# A nanobody against the helix and strand of an OmpA family protein

An aspartate sits among glutamines on one helix of this OmpA family protein from *Marinomonas*, a negative charge on an otherwise largely neutral, polar stretch. Our starting nanobody covers that stretch and the strand beside it. Every structure and outcome here comes from computation, and no binding has been measured.

The target: MTLQGCPEESNSLLSMDMQILFKPNSYRVSPRFYGKIQQLADFLRSHPDTKVRIEGHTDNRGSAADNQQLSQDRAQAISDILIDKFKIASHRVTAIGYGDSQPVASNETPEGQMKNRRVVAEVLSNQTRQLKKWTIYSVDQDIQ

The starting nanobody: EVQLVESGGGLVQAGGSLRLSCVASGIISSKDPMAWYRQPPGNERDWVATIVNGQTAYADSVKGRFTVSRDNAKNTLYLQMNSLEPEDTATYYCWDGKRRIWGQGTLVTVSS

Predicted complex (target, then binder):
């Protein structure tokens, strides 16, 4: 039996759970969440050969175009904080909104909708190093 | 102020190809997201593709058939559409994510 690794592995995604809350229809990131974004920034600094894709997602309520715009704005807000506040080089950070086109759970239940309302940080490397994926949840303010 | 003007739409047979262009009247930066959306007749606008920092993303329904690209020297965003199907019939819109503005749209009709 052998546990030998391949000399080159395909890029793989890892995730860390980051919970950053957004008010409904808002893309403002409260400063109370900057510590969580700093954890992502610290990882990127420690691994200078990596890039991050910040992915925004919504549930299926509202129009698809509005959801796409909102998800893009939320992803961009986190990207801007990484670049402007934490000084990550802009070519290393990409923000892409998917709106409601990429559900991970049923949109027919409140629980599934909550799982779909998320922002995900995917860290990619060109080498065989460990990759991290941060899931960043958004909560529309339809809860008390 | 910056405007986006789409062109390249038209009537095409199923299985055919079209290339759409979106020309910006001002400078666009590769770090800012640009995207294509489409609105099928009688339906809401759907996301098609995004490009930012040389990275692209596609809706599942077009992945492998459509390619988004940009030419920064010409301030132009492109959408190459191959293997067109009747369900691709829609008005296609360009979107500038930094300025949050839309183009006027260009109609694509795919006949069976």
């Amino acid at each position: 039996m052998t546990l030998q690794g391949c000399p080159e592995e395909s890029n793989s995604l890892l995730s860390m759970d980051m919970q950053i809350l957004f008010k409904p229809n808002s893309y403002r990131v409260s400063p109370r969440f900057y510590g969580k974004i700093q954890q992502l920034a610290d990882f990127l600094r420690s691994h200078p050969d990596t890039k991050v894709r910040i992915e925004g997602h919504t549930d299926n309520r509202g129009s698809a175009a509005d959801n796409q715009q909102l998800s893009q704005d939320r992803a961009q807000a986190i990207s801007d904080i990484l670049i402007d506040k934490f000084k990550i080089a802009s070519h290393r950070v990409t923000a892409i909104g998917y709106g409601d086109s990429q559900p991970v759970a049923s949109n027919e239940t409140p629980e599934g909708q909550m799982k779909n309302r998320r922002v995900v940080a995917e860290v990619l490397s060109n080498q065989t190093r460990q990759l991290k994926k941060w899931t960043i949840y958004s909560v529309d303010q339809d809860i008390q | 102020e910056v405007q986006l003007v789409e062109s390249g739409g038209g009537l095409v047979q199923a299985g055919g190809s079209l290339r759409l262009s979106c020309v910006a009247s001002g400078i666009i930066s590769s770090k800012d997201p640009m995207a294509w959306y489409r609105q099928p007749p009688g339906n809401e606008r759907d996301w098609v593709a995004t490009i930012v920092n040389g990275q692209t993303a596609y809706a599942d329904s077009v992945k492998g058939r459509f390619t988004v690209s940009r030419d920064n020297a010409k301030n132009t965003l492109y959408l190459q559409m191959n293997s067109l199907e009747p369900e691709d019939t829609a008005t296609y819109y360009c979107w500038d994510g930094k300025r949050r503005i839309w183009g006027q749209g260009t109609l694509v009709t795919v006949s069976s």

Numbering runs sequentially along each chain, without an antibody scheme. In the starting model, the nanobody's CDR3 pairs Arg100 with that aspartate, target Asp73. Its CDR2 lies along target Val93 to Ile96, while framework residues meet target Ala65, Gln68 and Gln69.

A script chooses the swaps, all in the nanobody. Each mutant is compared with the parent sequence, the best design up to that point.

## CDR2 along the strand

Val52 to Ile is predicted to weaken binding sharply. The valine rests against target Thr94 and Ile96, and with isoleucine the nanobody finds no reliable placement. One extra carbon may be more than this spot can hold.

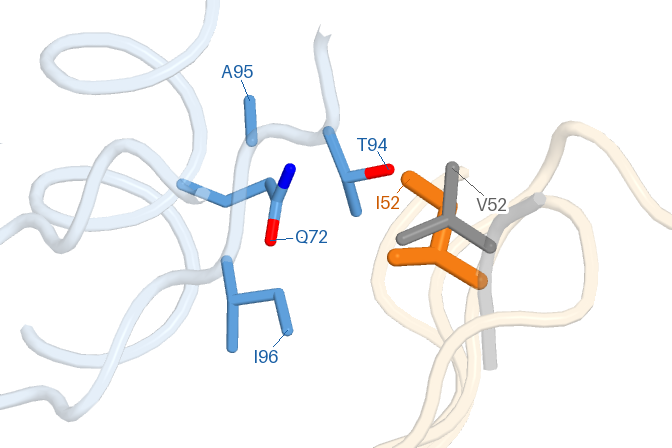
Val52 to Ile near target Thr94 and Ile96, with the old side chain gray, the new one orange and target residues blue. The close-ups each come from a single predicted structure, whose polar contacts are dashed; only those that persist from model to model count as bonds in the text.

With Val52 to Thr and Asn53 to Gly, the modelled interface deteriorates badly. Threonine makes position 52 more polar, and glycine removes the amide that hydrogen-bonds to the backbone of target Ser90 and Val93. No dependable complex emerges, and either swap could be responsible.

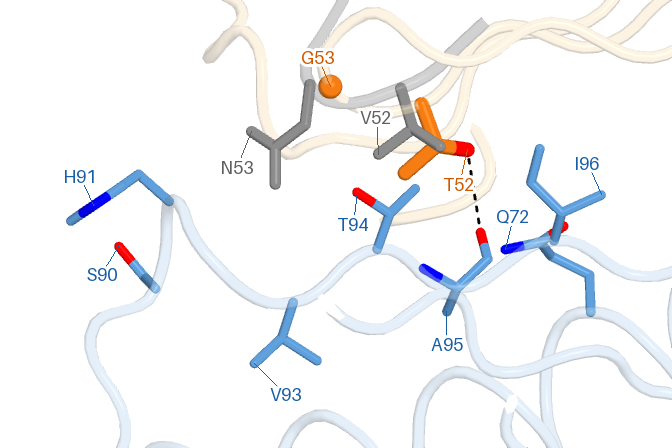
Val52 to Thr and Asn53 to Gly beside target Ser90, Val93, Thr94 and Ile96.

Asn53 to Asp, on its own, gives a poorer predicted binder. The docking becomes uncertain. Aspartate has asparagine's shape but cannot donate hydrogen bonds from its side chain, so it probably suits the target's backbone carbonyls less well.

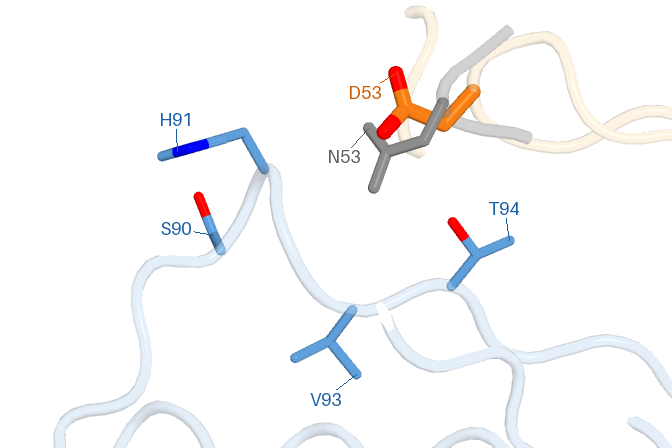
Asn53 to Asp near target Ser90, His91, Val93 and Thr94.

Thr50 to Asp is predicted to be strongly deleterious. The threonine leans on target Ile96, and the mutant has no convincing pose. Placing a charge against that hydrophobic side chain is plausibly costly.

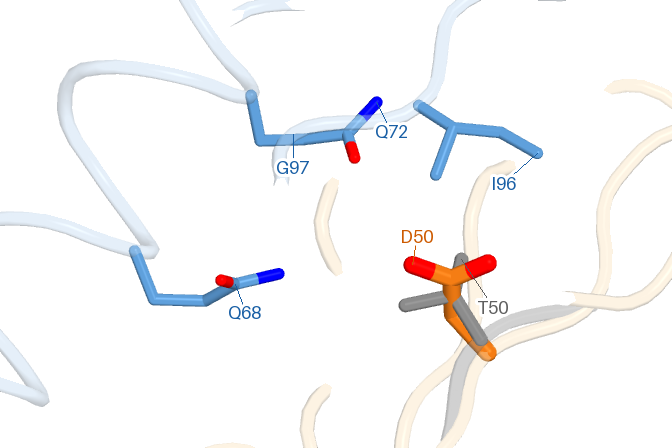
Thr50 to Asp near target Gln72 and Ile96, with the mutant overlaid on the parent's pose.

## The loops around the helix

Combining Thr50 to Tyr, Ala57 to Leu and Arg100 to Asn yields a far poorer predicted binder. The first two add bulk beside target Ile96, while the third gives up the salt bridge to target Asp73 and a hydrogen bond to target Tyr27. The model settles on no clear arrangement, so crowding and lost charge cannot be told apart.

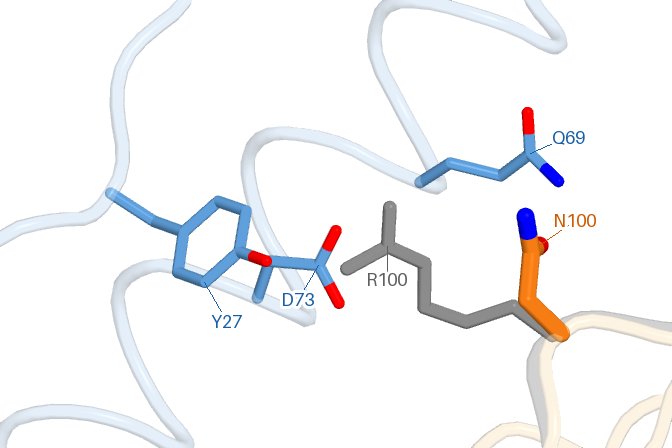
Arg100 to Asn near target Tyr27 and Asp73, with the mutant overlaid on the parent's pose.

Val52 to Leu with Arg100 to Lys is predicted to weaken binding greatly. Again there is no trustworthy pose. Lysine keeps the charge facing target Asp73, whereas leucine, like isoleucine, enlarges the residue against target Thr94 and Ile96.

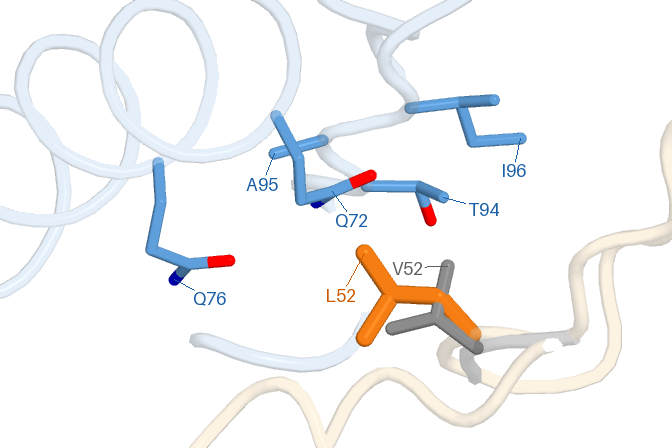
Val52 to Leu near target Thr94 and Ile96, with the mutant overlaid on the parent's pose.

With Lys31 to Arg and Arg100 to Lys, the modelled interface improves greatly, and this becomes the parent sequence. Lys31 had no lasting partner, but Arg31 reaches target Ser90. Lys100 keeps the salt bridge to target Asp73 while letting go of Tyr27, and the nanobody's Asp60 gains a hydrogen bond to target Gln102. Neither swap can take sole credit, though lysine's acceptability here points to Leu52 as the previous mutant's problem.

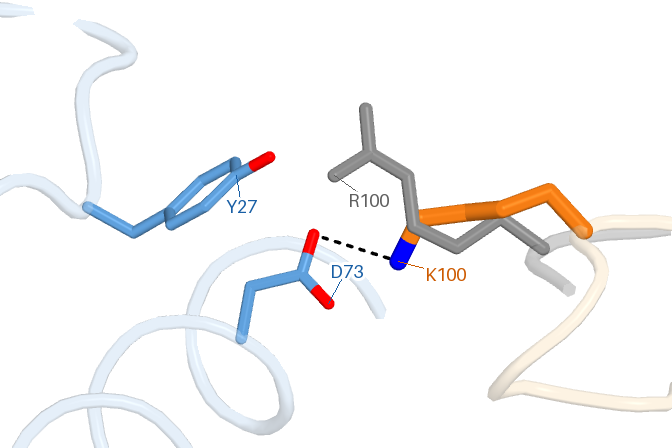
Arg100 to Lys beside target Tyr27 and Asp73.

Thr56 to Ala plus Lys100 to Asn is predicted to be highly deleterious. The mutant cannot be placed with any certainty. Thr56 only grazes target Arg53, so the likelier cause is that short, neutral asparagine cannot replace the salt bridge to target Asp73.

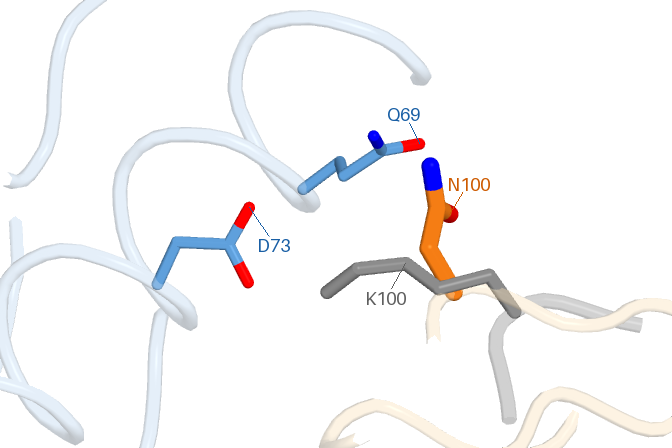
Lys100 to Asn near target Gln69 and Asp73.

Lys98 to Arg is predicted to strengthen binding and is carried forward. The lysine made no consistent contact, while arginine, with its longer reach and broad charged tip, forms a salt bridge with target Asp80. The nanobody's Arg31 now also pairs with target Asp80 and Asp84 and lies against Ile83. These gains apparently outweigh lost hydrogen bonds to target Thr94 and Gln102.

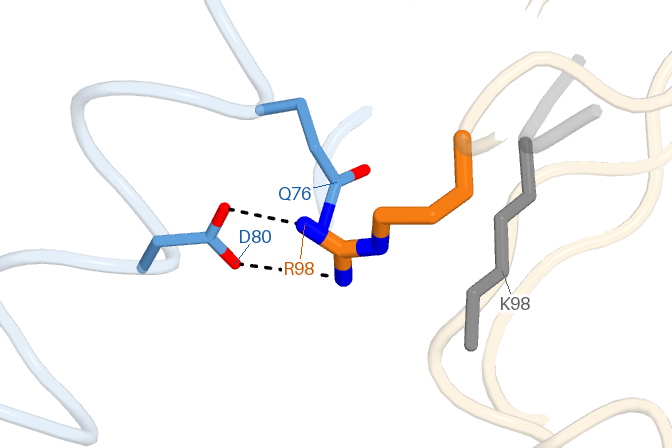
Lys98 to Arg beside target Gln76 and Asp80.

## CDR2 and CDR3 across the site

Val52 to Glu, Gln55 to Tyr and Thr56 to Leu together make a much poorer predicted binder. The nanobody docks differently: Glu52 pairs with target Arg92, Tyr55 leaves target Thr94 for Arg45 and Lys87, and Leu56 finds no partner. The new contacts belong to another pose and evidently do not compensate for the old one.

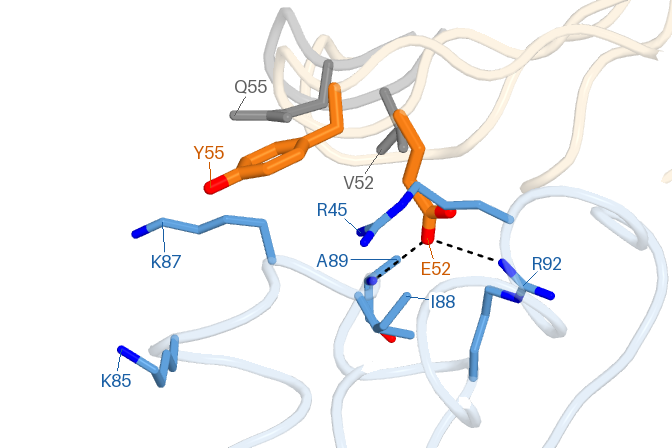
Val52 to Glu and Gln55 to Tyr near target Arg45, Lys87 and Arg92, with the parent overlaid on the mutant's pose.

The modelled interface improves with Gly97 to Tyr, which joins the parent sequence. Glycine hardly reaches target Asp73, but the tyrosine ring settles against target Gln69 and Gln72. Glutamines offer flat amides and short hydrocarbon stretches for a ring to cover, which probably repays the lost hydrogen bond between the nanobody's Tyr37 and target Gln68.

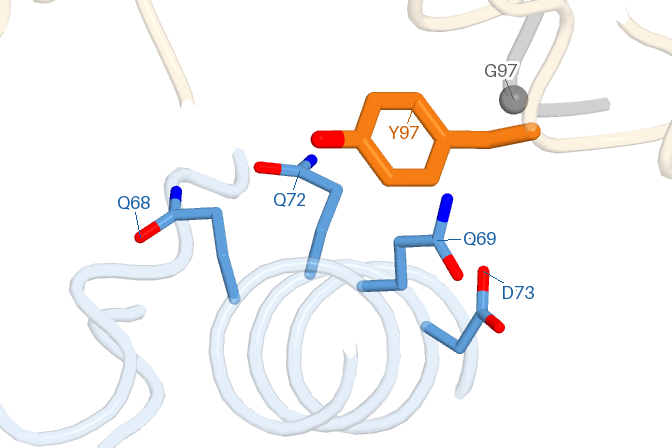
Gly97 to Tyr among target Gln68, Gln69, Gln72 and Asp73.

Arg98 to Val is predicted to weaken binding. Arginine lies along target Gln76 and pairs with Asp80, whereas valine merely brushes target Thr94 in a different pose. A short, uncharged side chain seems unable to hold this part of the helix.

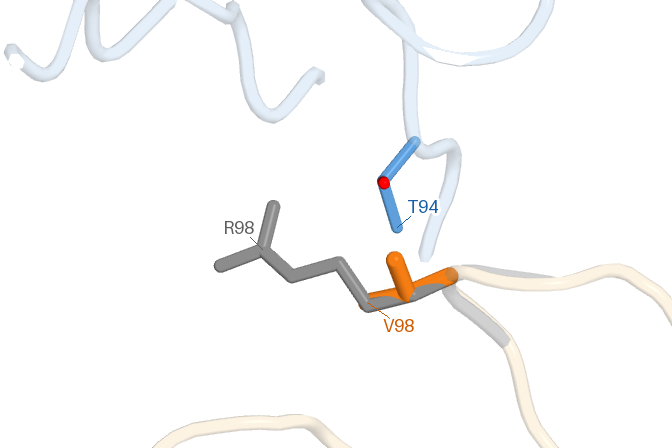
Arg98 to Val near target Thr94, with the parent overlaid on the mutant's pose.

Arg98 to Trp produces a far poorer predicted binder. The pose changes, and tryptophan lands on target Lys51 to Arg53, Val93 and Thr94. Its large surface appears to be no substitute for a charge that reaches target Asp80.

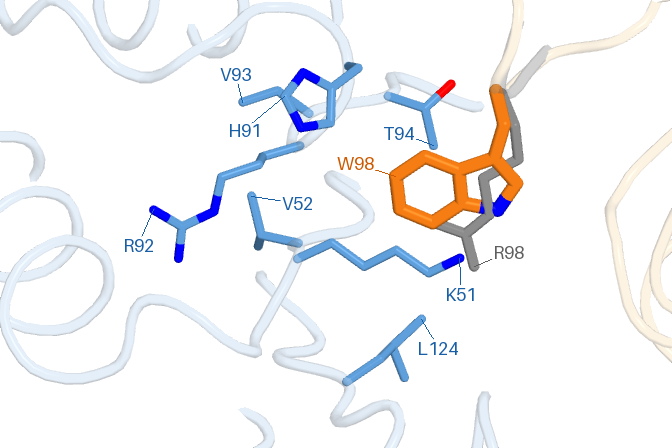
Arg98 to Trp near target Lys51, Val52, Val93 and Thr94, with the parent overlaid on the mutant's pose.

## Where CDR1 and CDR2 meet the target

The trio of Arg31 to His, Pro33 to Ala and Val52 to Ala is predicted to be beneficial, and all three are kept. His31 gives up the salt bridges to target Asp80 and Asp84, but hydrogen-bonds to Ser79 and the Val93 backbone while nestling against Ile83 and Ser90. Ala33 retains target Gln72 and loses Gln76, and Ala52 touches the strand only lightly. The nanobody's Asn53 regains its hydrogen bond to target Thr94. Smaller side chains may let the loops seat better, though no swap is tested alone.

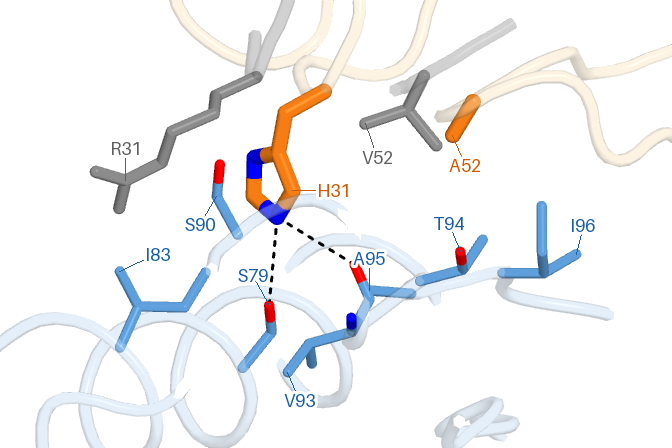
Arg31 to His and Val52 to Ala near target Ser79, Ile83, Ser90, Val93 and Ile96.

Under Thr50 to Val, Asn53 to Lys and Arg98 to Ser, the modelled interface deteriorates severely. Val50 sits against target Ile96. Lys53 still bonds to the backbone of target Ser90 and Val93 but loses His91 and Thr94, and Ser98 abandons target Gln76 and Asp80. Both losses could contribute.

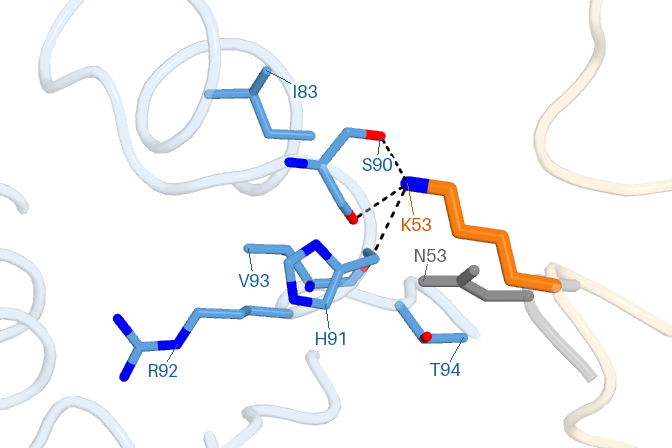
Asn53 to Lys beside target Ser90, His91, Val93 and Thr94.

Asn53 to Asp, now in this parent sequence, is predicted to be strongly deleterious. The hydrogen bonds to target Thr94 and to the backbone of Ser90, His91 and Val93 vanish, leaving aspartate simply resting on Thr94. The pose shifts and the nanobody's Gln55 loses Thr94, which a new salt bridge from its Arg98 to target Asp84 does not offset. As before, the missing hydrogen-bond donor is the likely explanation.

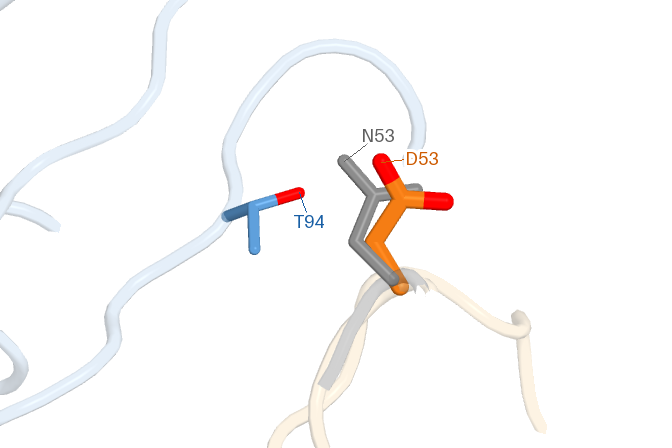
Asn53 to Asp near target Thr94, with the parent overlaid on the mutant's pose.

His31 to Arg, Ala33 to Tyr and Thr56 to Ser are together predicted to weaken binding substantially. Arg31 only skims target Ile83 and Ser90, without its earlier salt bridges, and Ser56 touches nothing consistently. Tyr33 adds a hydrogen bond to target Gln68, but the nanobody's Arg98 loses target Gln76 and Asp80. Since earlier parents carried Arg31, the bulky tyrosine is a reasonable, unproven suspect.

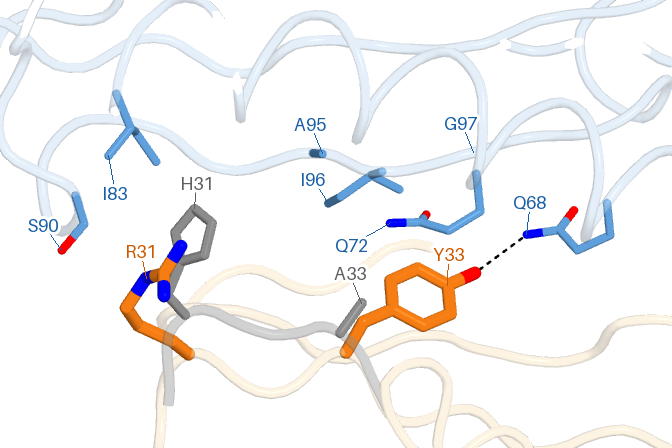
Ala33 to Tyr and His31 to Arg near target Gln68, Gln72, Ile83 and Ser90.

Pairing Asn53 to Asp with Arg98 to Lys leaves a much poorer predicted binder. Asp53 loses the backbone hydrogen bonds and scarcely meets target Thr94. Lys98, despite its charge, fails to hold target Asp80, just as it did in the earlier parents.

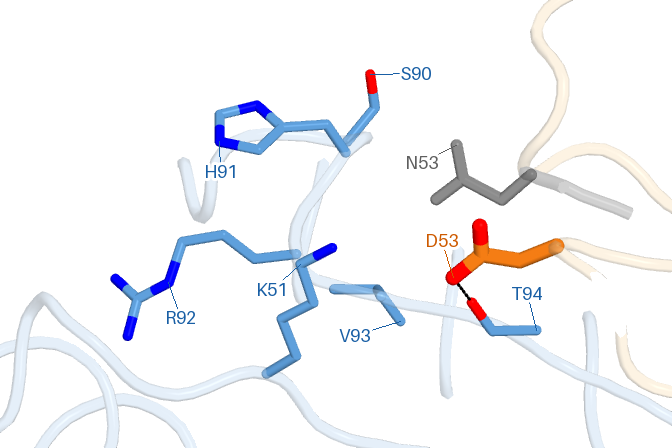
Asn53 to Asp near target Ser90, His91, Val93 and Thr94.

## The whole interface

The best design carries Lys31 to His, Pro33 to Ala, Val52 to Ala, Gly97 to Tyr, Lys98 to Arg and Arg100 to Lys. It is a far better predicted binder than the start, with a confidently modelled interface.

Its sequence: EVQLVESGGGLVQAGGSLRLSCVASGIISSHDAMAWYRQPPGNERDWVATIANGQTAYADSVKGRFTVSRDNAKNTLYLQMNSLEPEDTATYYCWDYRRKIWGQGTLVTVSS

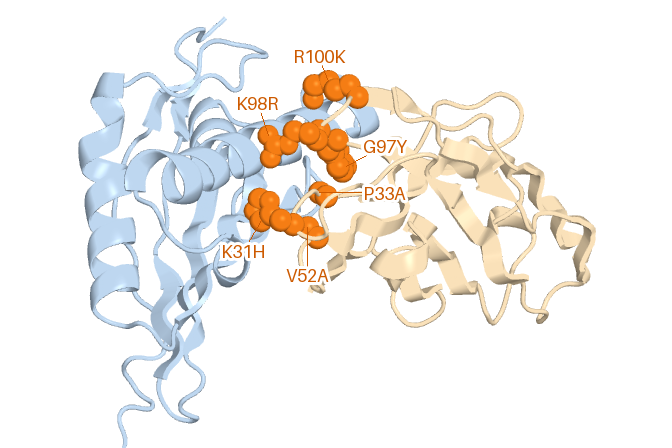
The final complex, with the target pale blue, the nanobody pale orange and side chains that differ from the start as orange spheres.

Along the target's helix, the predictions favor positive charges facing the aspartates: lysine or arginine at nanobody position 100 for Asp73, and specifically arginine at 98 for Asp80. Tyrosine at 97 covers target Gln69 and Gln72, alongside the nanobody's Tyr37, Trp47 and Trp95 on the same glutamine-rich face.

At the strand, they favor asparagine at 53, whose amide can bond to the exposed backbone from target Ser90 to Val93, supported by the nanobody's Gln55 on target Thr94. Histidine at 31 fits between target Ser79, Ile83 and Val93, in combination with alanines at 33 and 52.

The predictions argue against aspartate at 50 or 53, anything larger than valine at 52, and uncharged residues at 98. More tentatively, because those swaps came with others, they also disfavor losing the charge at 100 or adding bulk at 33.